Biochemist: What surface of the target does this antibody Fv cover? The target is the DNA repair protein RadC from Lachnoclostridium phytofermentans, possibly just one domain of it.

Target sequence: MKINVYNTMLNEETRHNELKIEKSIICEDNNKLESPSEIQKLMKEQFQIHKKAEEYVYLVSLDMKCNPLGIFELSHGTVNSSLIMPREIFIRALLSGAVGIIIVHNHPSSDITPSKQDLLVTEKIAQAGNMIGVELLDHIIIGGNEYCSLKEMGVL

Starting Fv sequences: VH: QVQLQQSGPELVRPGVSVKISCKGSGHSFIVIVPHWVRQSHVKSLEWIGVIIPIIEKLNYNQRFKGKATMTVDKSSSTAYLELARLTSEDSAIYYCSRLDSYDDELDHYWGQGTTLTVSS VL: DIMLTQSPLSLPVSLGDQASISCRSSQGPLNGWDPGMIEWYLQKPGQSPKLLIYKLSNQSSGVPDRFSGSGSGTDFILKISRVEAEDLGVYYCFQRLSKQTTFGGGTKLEIK

In silico complex, binder last:
């Protein structure tokens, strides 16, 4: 499976946002991302997300068959609520043609318990996604060798 | 350590309502996703629903809509289950639980249970 | 409605035997992102249920290695490699699928 990591960039001539490939990931184990454990494996192996000293937030965009359309880094470092806003998520989702999205972030402490903000953001994005037709399939928190799936918790 | 302390047993007549409480202790209760489950001799374990207080979201088992009402008092860290129009079929042990955690030292706590007996 | 069917309903064993308990869901995964979360619980008389296995095959803290969970699709199995007296009680499977939570009917593990 080949997955591109994208950045959104302004086209200087058109003044439109475009997707630019930052790198490509080749995963030979699976053609689809269909479970939280597959996302955890990908993010640990390719991004070392469990070893990050700061909180990193990623977006994974998916088609109707759970084929990955792209991966985006939304934020890292101190909490930045503007990078979690629906606009930033759904620009990237729509430009990549997503019908489903997954949010992934780490807790550097290795405590995978969702924060109050994690729960509030999840509901906000889920509601916006339902209105737009881009489903928030899951929000996954990674810490150490463990993960918390908000879908598996029943939040989604 | 997190503990879930439930209210005591209830003996009631058919047709009335009852409100069962589940009080959490410890810091982690603030972010919990409380579930309600009942257990009877006939139907064994039945999931009633889950409430997610922070986002004000409720998800009921279809079979308990109109029977059960879940609420939370955030100031006292107490979850409530209200059961309406009781019949003898509602006689059971009612549990609150944190069913969906991934840290088994914090997460898979069940309350001690509240026995509800509905007798004519 | 999603139903979990456990079998057998009663499982008489001798100490040291291997035991297998099966759990079948009436509904398979709709897609990869609603695969159903499978757990196994043991309930001893007068106690609340206690978690044994979470996320299909992971042992809960303090659970002996003789307990193992496996399965895929709609069919799941709990195995006990060598039954001990402390393993006696009623076993329940648990699934969350499509935002609904369901328990199996239970399997009583008892001595012959």
């Amino acid at each position: 499976m080949k997955i591109n990591v994208y950045n959104t960039m302004l086209n200087e001539e058109t003044r439109h946002n475009e997707l630019k490939i930052e790198k490509s990931i080749i995963c030979e184990d699976n053609n689809k991302l269909e479970s939280p454990s597959e996302i955890q494996k990908l993010m640990k192996e390719q991004f070392q997300i469990h070893k990050k000293a700061e909180e990193y937030v990623y977006l994974v965009s998916l088609d109707m068959k759970c084929n990955p359309l792209g991966i985006f880094e939304l934020s890292h470092g101190t909490v930045n609520s503007s990078l979690i806003m629906p606009r930033e998520i759904f620009i990237r989702a729509l430009l990549s043609g997503a019908v489903g999205i997954i949010i992934v972030h780490n807790h550097p402490s290795s405590d995978i318990t969702p924060s109050k903000q994690d729960l509030l953001v999840t509901e906000k994005i889920a509601q916006a996604g339902n209105m737009i037709g881009v489903e928030l399939l899951d929000h996954i928190i990674i810490g150490g060798n463990e993960y918390c799936s908000l879908k598996e918790m029943g939040v989604l | 350590q997190v503990q879930l302390q439930q209210s005591g047993p209830e003996l009631v007549r058919p047709g009335v309502s009852v409100k069962i409480s589940c009080k959490g202790s410890g810091h982690s209760f603030i972010v919990i996703v409380p579930h309600w489950v009942r257990q009877s001799h006939v139907k064994s374990l039945e999931w009633i629903g889950v409430i997610i207080p922070i986002i004000e979201k409720l998800n009921y088992n279809q079979r308990f809509k109109g029977k059960a009402t879940m609420t939370v008092d955030k100031s006292s860290s107490t979850a409530y289950l209200e059961l309406a129009r009781l019949t003898s079929e509602d006689s059971a042990i009612y549990y609150c639980s944190r069913l969906d955690s991934y840290d088994d030292e914090l997460d898979h706590y069940w309350g001690q249970g509240t026995t509800l007996t509905v007798s004519s | 409605d999603i139903m979990l069917t456990q079998s057998p309903l009663s499982l008489p064993v001798s100490l040291g035997d291997q035991a297998s308990i099966s759990c079948r869901s009436s509904q398979g995964p709709l897609n990869g992102w609603d695969p159903g979360m499978i757990e196994w619980y043991l309930q001893k008389p007068g106690q609340s249920p206690k978690l044994l296995i979470y996320k299909l095959s992971n042992q809960s803290s303090g659970v002996p290695d003789r307990f193992s969970g496996s399965g895929s699709g709609t069919d799941f199995i709990l195995k006990i490699s060598r039954v001990e007296a402390e393993d006696l009680g009623v076993y329940y499977c648990f699934q969350r699928l499509s935002k609904q939570t369901t328990f199996g009917g239970g399997t009583k593990l008892e001595i012959k």

Structural biologist: Numbering each chain sequentially, the heavy chain covers the target helix bearing Leu119, Leu120 and Glu123. The light chain reaches a largely hydrophobic patch around target Ile39, Ile102 and Leu137, and both chains meet the target's C-terminal stretch. All structures here are predicted, and effects on binding are computed from their interfaces, not measured.

Biochemist: The first trial is heavy-chain I55V+K57E. What do those residues touch?

Structural biologist: Both sit in CDR-H2. Ile55 rests against target Leu119, Leu120 and Glu123, while Lys57 forms a salt bridge with Glu123 and a hydrogen bond to the target's Val155 backbone. The pair is predicted to impair binding, and no reliable pose emerges. Glutamate would face a like charge and valine offers less surface, but their effects cannot be separated.

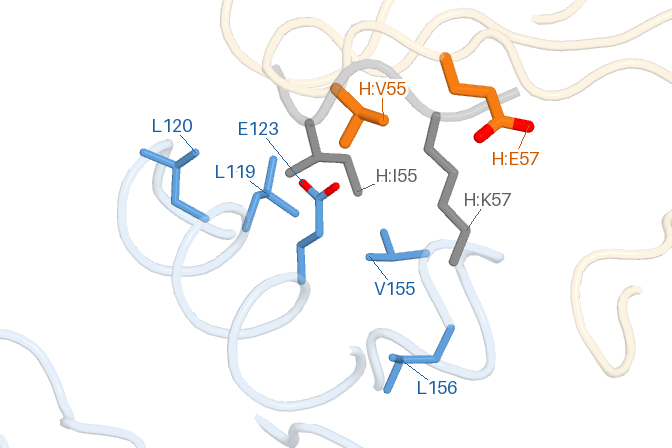
Heavy-chain I55V+K57E near target Leu119, Leu120, Glu123 and Val155, with old side chains gray, new ones orange and target residues blue. The close-ups each come from a single predicted structure, whose polar contacts are dashed; only those that persist from model to model count as bonds in the text.

Biochemist: What about heavy-chain K57I alone?

Structural biologist: It replaces the same lysine that links target Glu123 and Val155, and the variant is predicted to bind worse. Its placement is uncertain, but isoleucine can make neither polar bond. That suggests losing the amine is costly even without added repulsion.

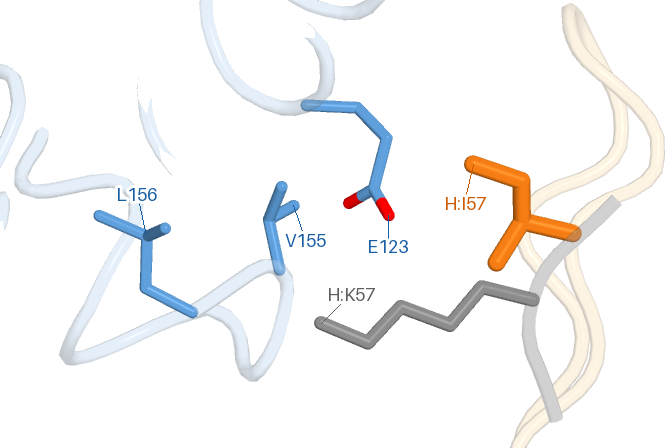
Heavy-chain K57I beside target Glu123, Val155 and Leu156.

Biochemist: And heavy-chain Y102R + light-chain W33H?

Structural biologist: Tyr102, in CDR-H3, lies against target Ile112, Cys148 and Met153. Trp33, in CDR-L1, hydrogen-bonds to the target's Leu33 backbone and fills the patch around Ile39, Ile102 and Leu137. The predicted loss is large, with no dependable pose. Both substitutions bring more polar groups to greasy surfaces, so either could be responsible.

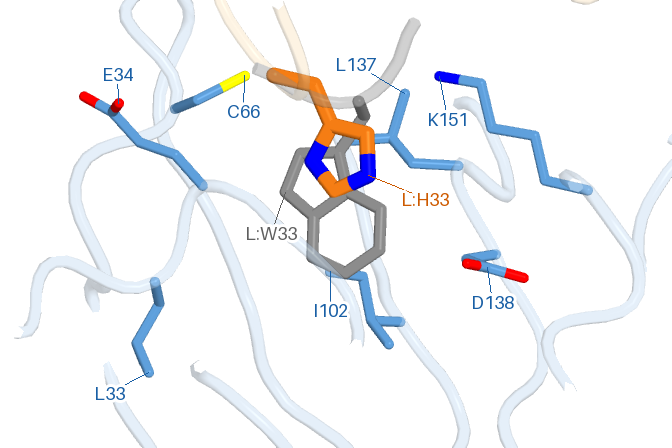
Light-chain W33H with target Leu33, Glu34, Cys66, Ile102 and Leu137.

Biochemist: How does heavy-chain D100P + light-chain D34Y fare?

Structural biologist: Asp100, in CDR-H3, grazes target Met153, and Asp34, in CDR-L1, just reaches target Lys151. The variant scores below the parent, and the model cannot place it with confidence. Such faint contacts explain little, though proline might distort its loop and tyrosine gives up a charge near the lysine.

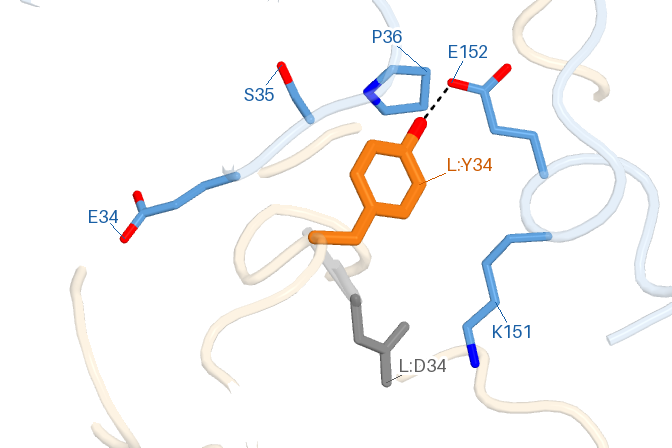
Light-chain D34Y near target Glu34, Lys151 and Glu152.

Biochemist: Next is heavy-chain I55G + light-chain R96S.

Structural biologist: Ile55 covers the target's Leu119 and Leu120, and Arg96, in CDR-L3, hydrogen-bonds to the backbone of target Glu152. Together the substitutions are predicted to impair binding. The pose is unresolved, but glycine leaves nothing to cover the leucines, and serine is probably too short for arginine's bond.

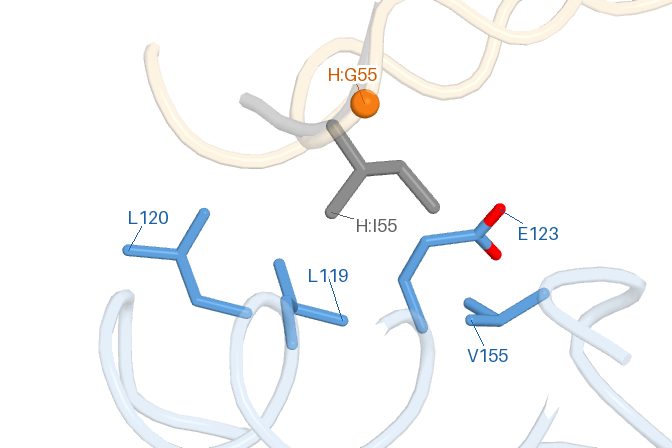
Heavy-chain I55G, overlaid on the parent's pose, with target Leu119, Leu120 and Glu123.

Biochemist: What happens with light-chain R96T+K99Y?

Structural biologist: Arg96 makes that bond to target Glu152, and its CDR-L3 neighbor Lys99 leans on target Leu156. This is a predicted loss, without a trustworthy pose. Threonine may lack the reach too, although the tyrosine could equally be at fault.

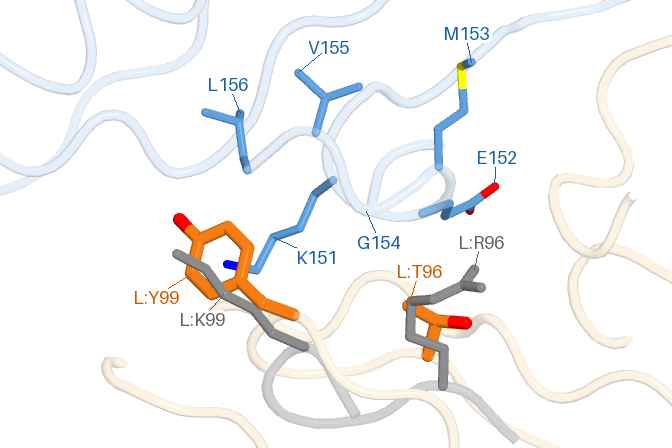
Light-chain R96T+K99Y along the target stretch from Lys151 to Leu156.

Biochemist: And heavy-chain D104H + light-chain G32P?

Structural biologist: Asp104, in CDR-H3, has no consistent target contact, and Gly32, in CDR-L1, only brushes target Glu34 and Ser35. The variant is predicted to bind far better and becomes the parent. Pro32 settles against target Glu34 and Cys66, while His104 finds no steady partner.

Elsewhere, heavy-chain Val33 meets target Met153, and heavy-chain Lys57 loses its bond to target Val155. Light-chain Lys55 trades its packing and backbone bond at target Tyr147 for another hydrogen bond to that residue, and gains a salt bridge with target Glu152. Proline may stiffen CDR-L1 in a useful shape, but neither substitution is tested alone.

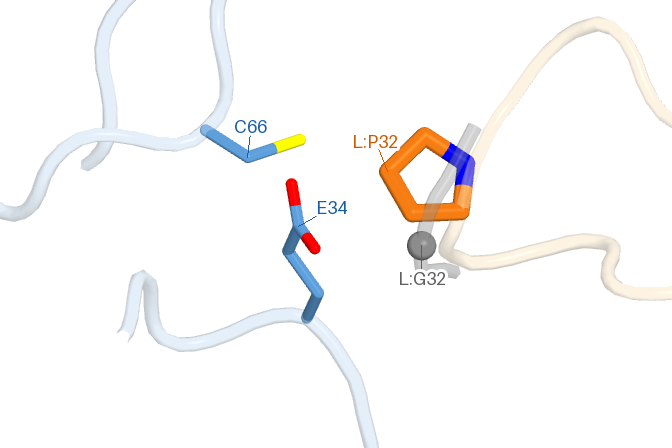
Light-chain G32P beside target Glu34 and Cys66.

Biochemist: What does light-chain W33F do in that parent?

Structural biologist: Trp33 still bonds to the target's Leu33 backbone and spreads across the hydrophobic patch, now including Cys66. The substitution is predicted to improve binding, so it is carried forward. Phe33 keeps target Glu34, Ser35, Ile39, Cys66, Ile102 and Leu137 and adds Leu62. The hydrogen bond and several other contacts disappear, as does heavy-chain Val33's contact with target Met153. A compact, wholly nonpolar ring seems to fit well enough to outweigh those losses.

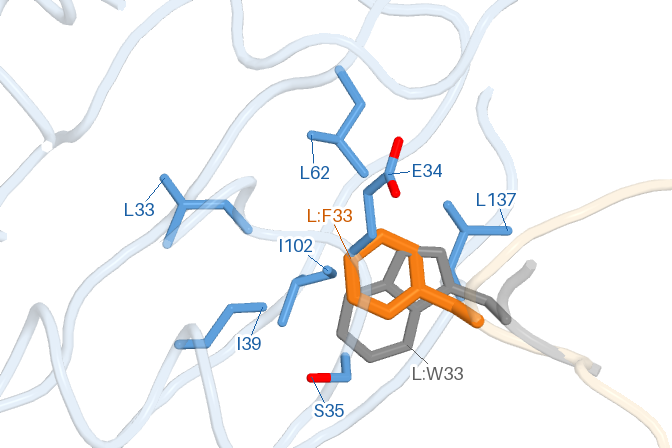
Light-chain W33F among target Leu33, Ile39, Leu62, Ile102 and Leu137.

Biochemist: Now heavy-chain K57F + light-chain F33L.

Structural biologist: Lys57 pairs with target Glu123, and Phe33 occupies the hydrophobic pocket. The variant scores far below the parent and has no convincing pose. Phenylalanine cannot form the salt bridge, and leucine may underfill the pocket; both could contribute.

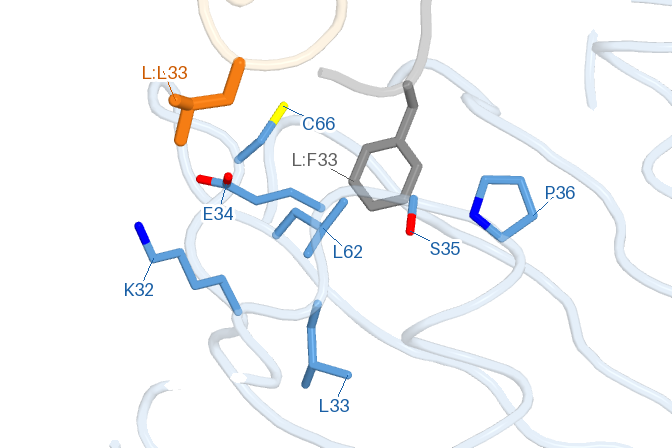
Light-chain F33L, overlaid on the parent's pose, with target Leu33, Glu34, Leu62 and Cys66.

Biochemist: How about light-chain P32F+R96S?

Structural biologist: Pro32 touches target Glu34 and Cys66, and Arg96 bonds to the target's Glu152 backbone. A large loss is predicted, with the binder's position left uncertain. Phenylalanine would add bulk and release proline's backbone constraint, while serine again probably forfeits the hydrogen bond.

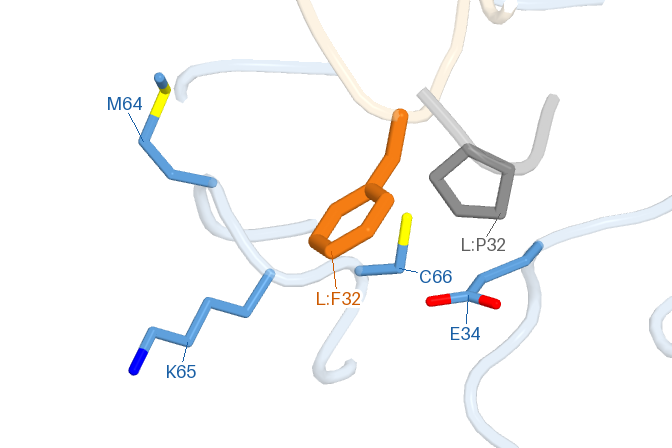
Light-chain P32F near target Glu34, Met64, Lys65 and Cys66.

Biochemist: And heavy-chain I55L + light-chain F33L?

Structural biologist: Ile55 sits on the target's Leu119 helix, and Phe33 in the pocket by target Leu62 and Ile102. This variant is predicted to bind far worse, and no pose is well supported. Both positions stay hydrophobic, so shape probably matters. Leu33 features in two large predicted losses, which makes it a suspect, though it never appears alone.

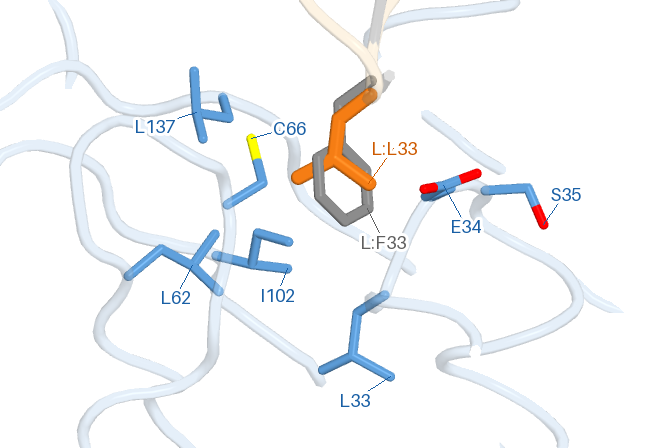
Light-chain F33L with target Leu62, Cys66, Ile102 and Leu137.

Biochemist: What about heavy-chain I32G+E105I?

Structural biologist: Neither Ile32 in CDR-H1 nor Glu105 in CDR-H3 touches the target consistently. The result is a predicted gain, making this the new parent. Gly32 just skims target Met153, and Ile105 has no lasting contact. Heavy-chain Val33 regains Met153, while heavy-chain Val31 leaves target Thr113. The loops may settle differently, but the contacts do not clearly explain the gain or assign it to either substitution.

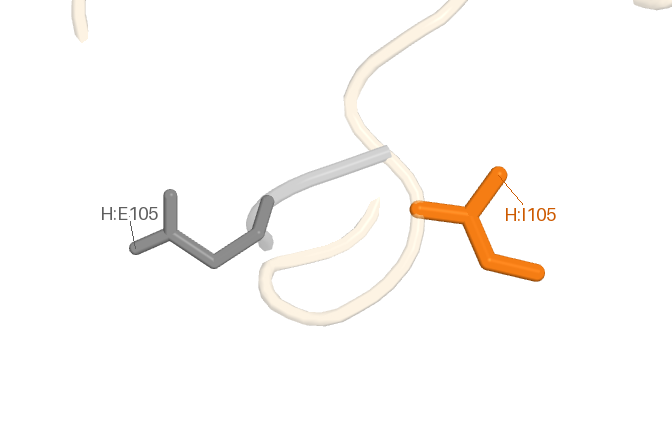
Heavy-chain E105I, with the old binder overlaid on the new pose and no target residue close enough to draw.

Biochemist: How does light-chain K55I come out?

Structural biologist: Lys55, in CDR-L2, hydrogen-bonds to target Tyr147 and forms a salt bridge with target Glu152. Replacing it is predicted to impair binding severely. Ile55 merely rests against Glu152, and heavy-chain His104 picks up Tyr147. The likely cost is losing both polar bonds while setting a hydrocarbon beside a carboxylate.

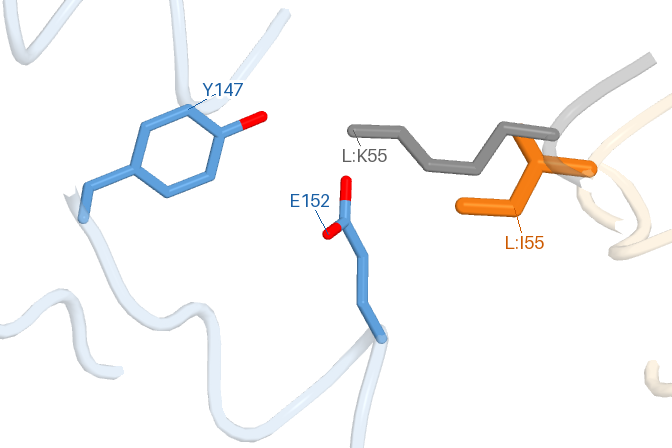
Light-chain K55I with target Tyr147 and Glu152.

Biochemist: And light-chain K55M?

Structural biologist: It replaces the same partner of target Tyr147 and Glu152, and scores far below the parent. The pose shifts, with Met55 against target Pro36 and Glu152. Heavy-chain Val31, Leu99 and His104 gain target Thr113, Met153 and Glu146, respectively, while light-chain Phe33 and Asp34 lose their packing with target Leu62 and Lys151. Methionine approximates lysine's length, so the charged amine appears to be what counts.

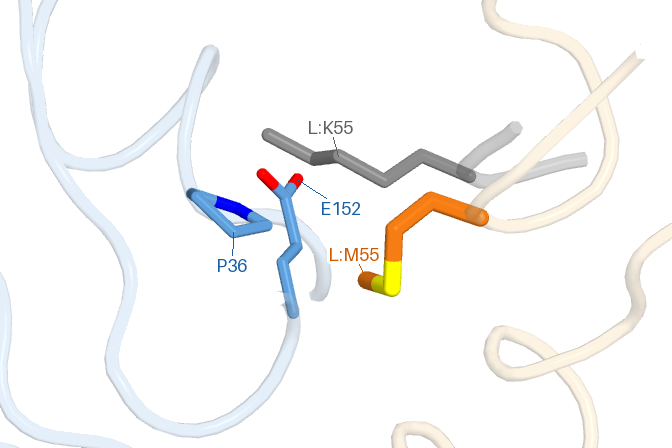
Light-chain K55M, with the old binder overlaid on the new pose, beside target Pro36 and Glu152.

Biochemist: What of heavy-chain I55K + light-chain D34S?

Structural biologist: Ile55 contacts target Leu119, Leu120 and Glu123, and Asp34 now has a salt bridge with target Lys151. The predicted loss is large, and the model settles on no reliable arrangement. Lysine would put a charge by the leucines, and serine cannot keep the salt bridge; either might account for it.

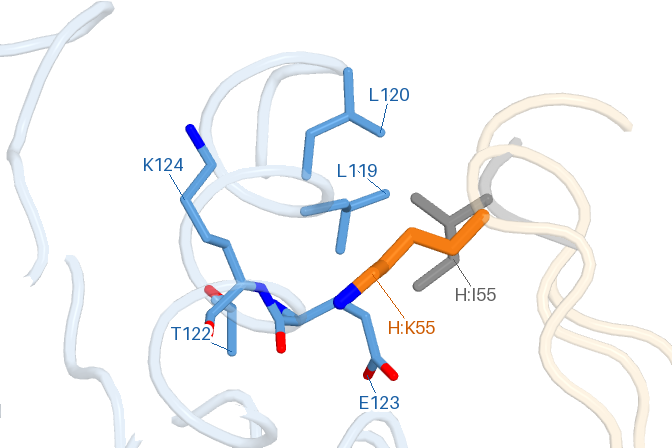
Heavy-chain I55K, overlaid on the parent's pose, with target Leu119, Leu120, Glu123 and Lys124.

Biochemist: And heavy-chain H104N?

Structural biologist: His104 lies against target Ile112 in this parent. Predicted binding is essentially unchanged, and the parent stays. Asn104 only grazes target Glu146, which suggests the histidine's contact contributes little.

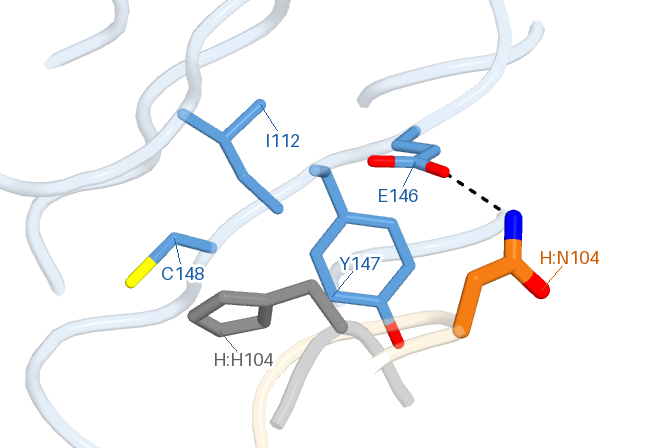
Heavy-chain H104N near target Ile112, Glu146, Tyr147 and Cys148.

Biochemist: Which design is best overall?

Structural biologist: The one carrying heavy-chain I32G+D104H+E105I and light-chain G32P+W33F. It is predicted to bind far better than the start, with a confidently modelled interface.

Its sequences are: VH: QVQLQQSGPELVRPGVSVKISCKGSGHSFIVGVPHWVRQSHVKSLEWIGVIIPIIEKLNYNQRFKGKATMTVDKSSSTAYLELARLTSEDSAIYYCSRLDSYDHILDHYWGQGTTLTVSS VL: DIMLTQSPLSLPVSLGDQASISCRSSQGPLNPFDPGMIEWYLQKPGQSPKLLIYKLSNQSSGVPDRFSGSGSGTDFILKISRVEAEDLGVYYCFQRLSKQTTFGGGTKLEIK

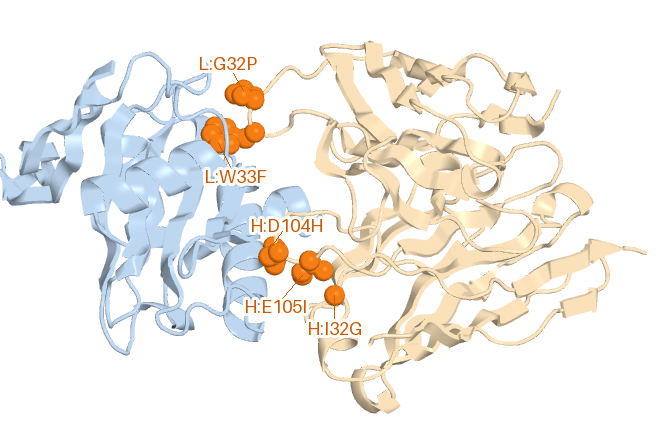
The whole final complex, with the target pale blue, the binder pale orange and side chains that differ from the start as orange spheres.

Biochemist: So what does this target want from a binder?

Structural biologist: The predictions favor hydrophobic anchors flanked by matched charges. Light-chain position 33 does best with phenylalanine in the pocket of target Ile39, Leu62, Ile102 and Leu137, with light-chain Pro32 alongside at target Cys66. Heavy-chain Ile52, Ile54 and Ile55 cover target Val155, Leu119 and Leu120, while heavy-chain Val33 and Tyr102 meet target Met153.

The clearest polar preferences are lysine at light-chain 55, for target Glu152 and Tyr147, and at heavy-chain 57, for target Glu123. Nonpolar replacements at either are predicted to impair binding even on their own. With evidence only from paired substitutions, the predictions also favor keeping light-chain Arg96 for the target's Glu152 backbone and light-chain Asp34 for target Lys151. Heavy-chain 104 accepts histidine or asparagine. On the same paired evidence, they argue against histidine or leucine at light-chain 33 and against moving away from isoleucine at heavy-chain 55.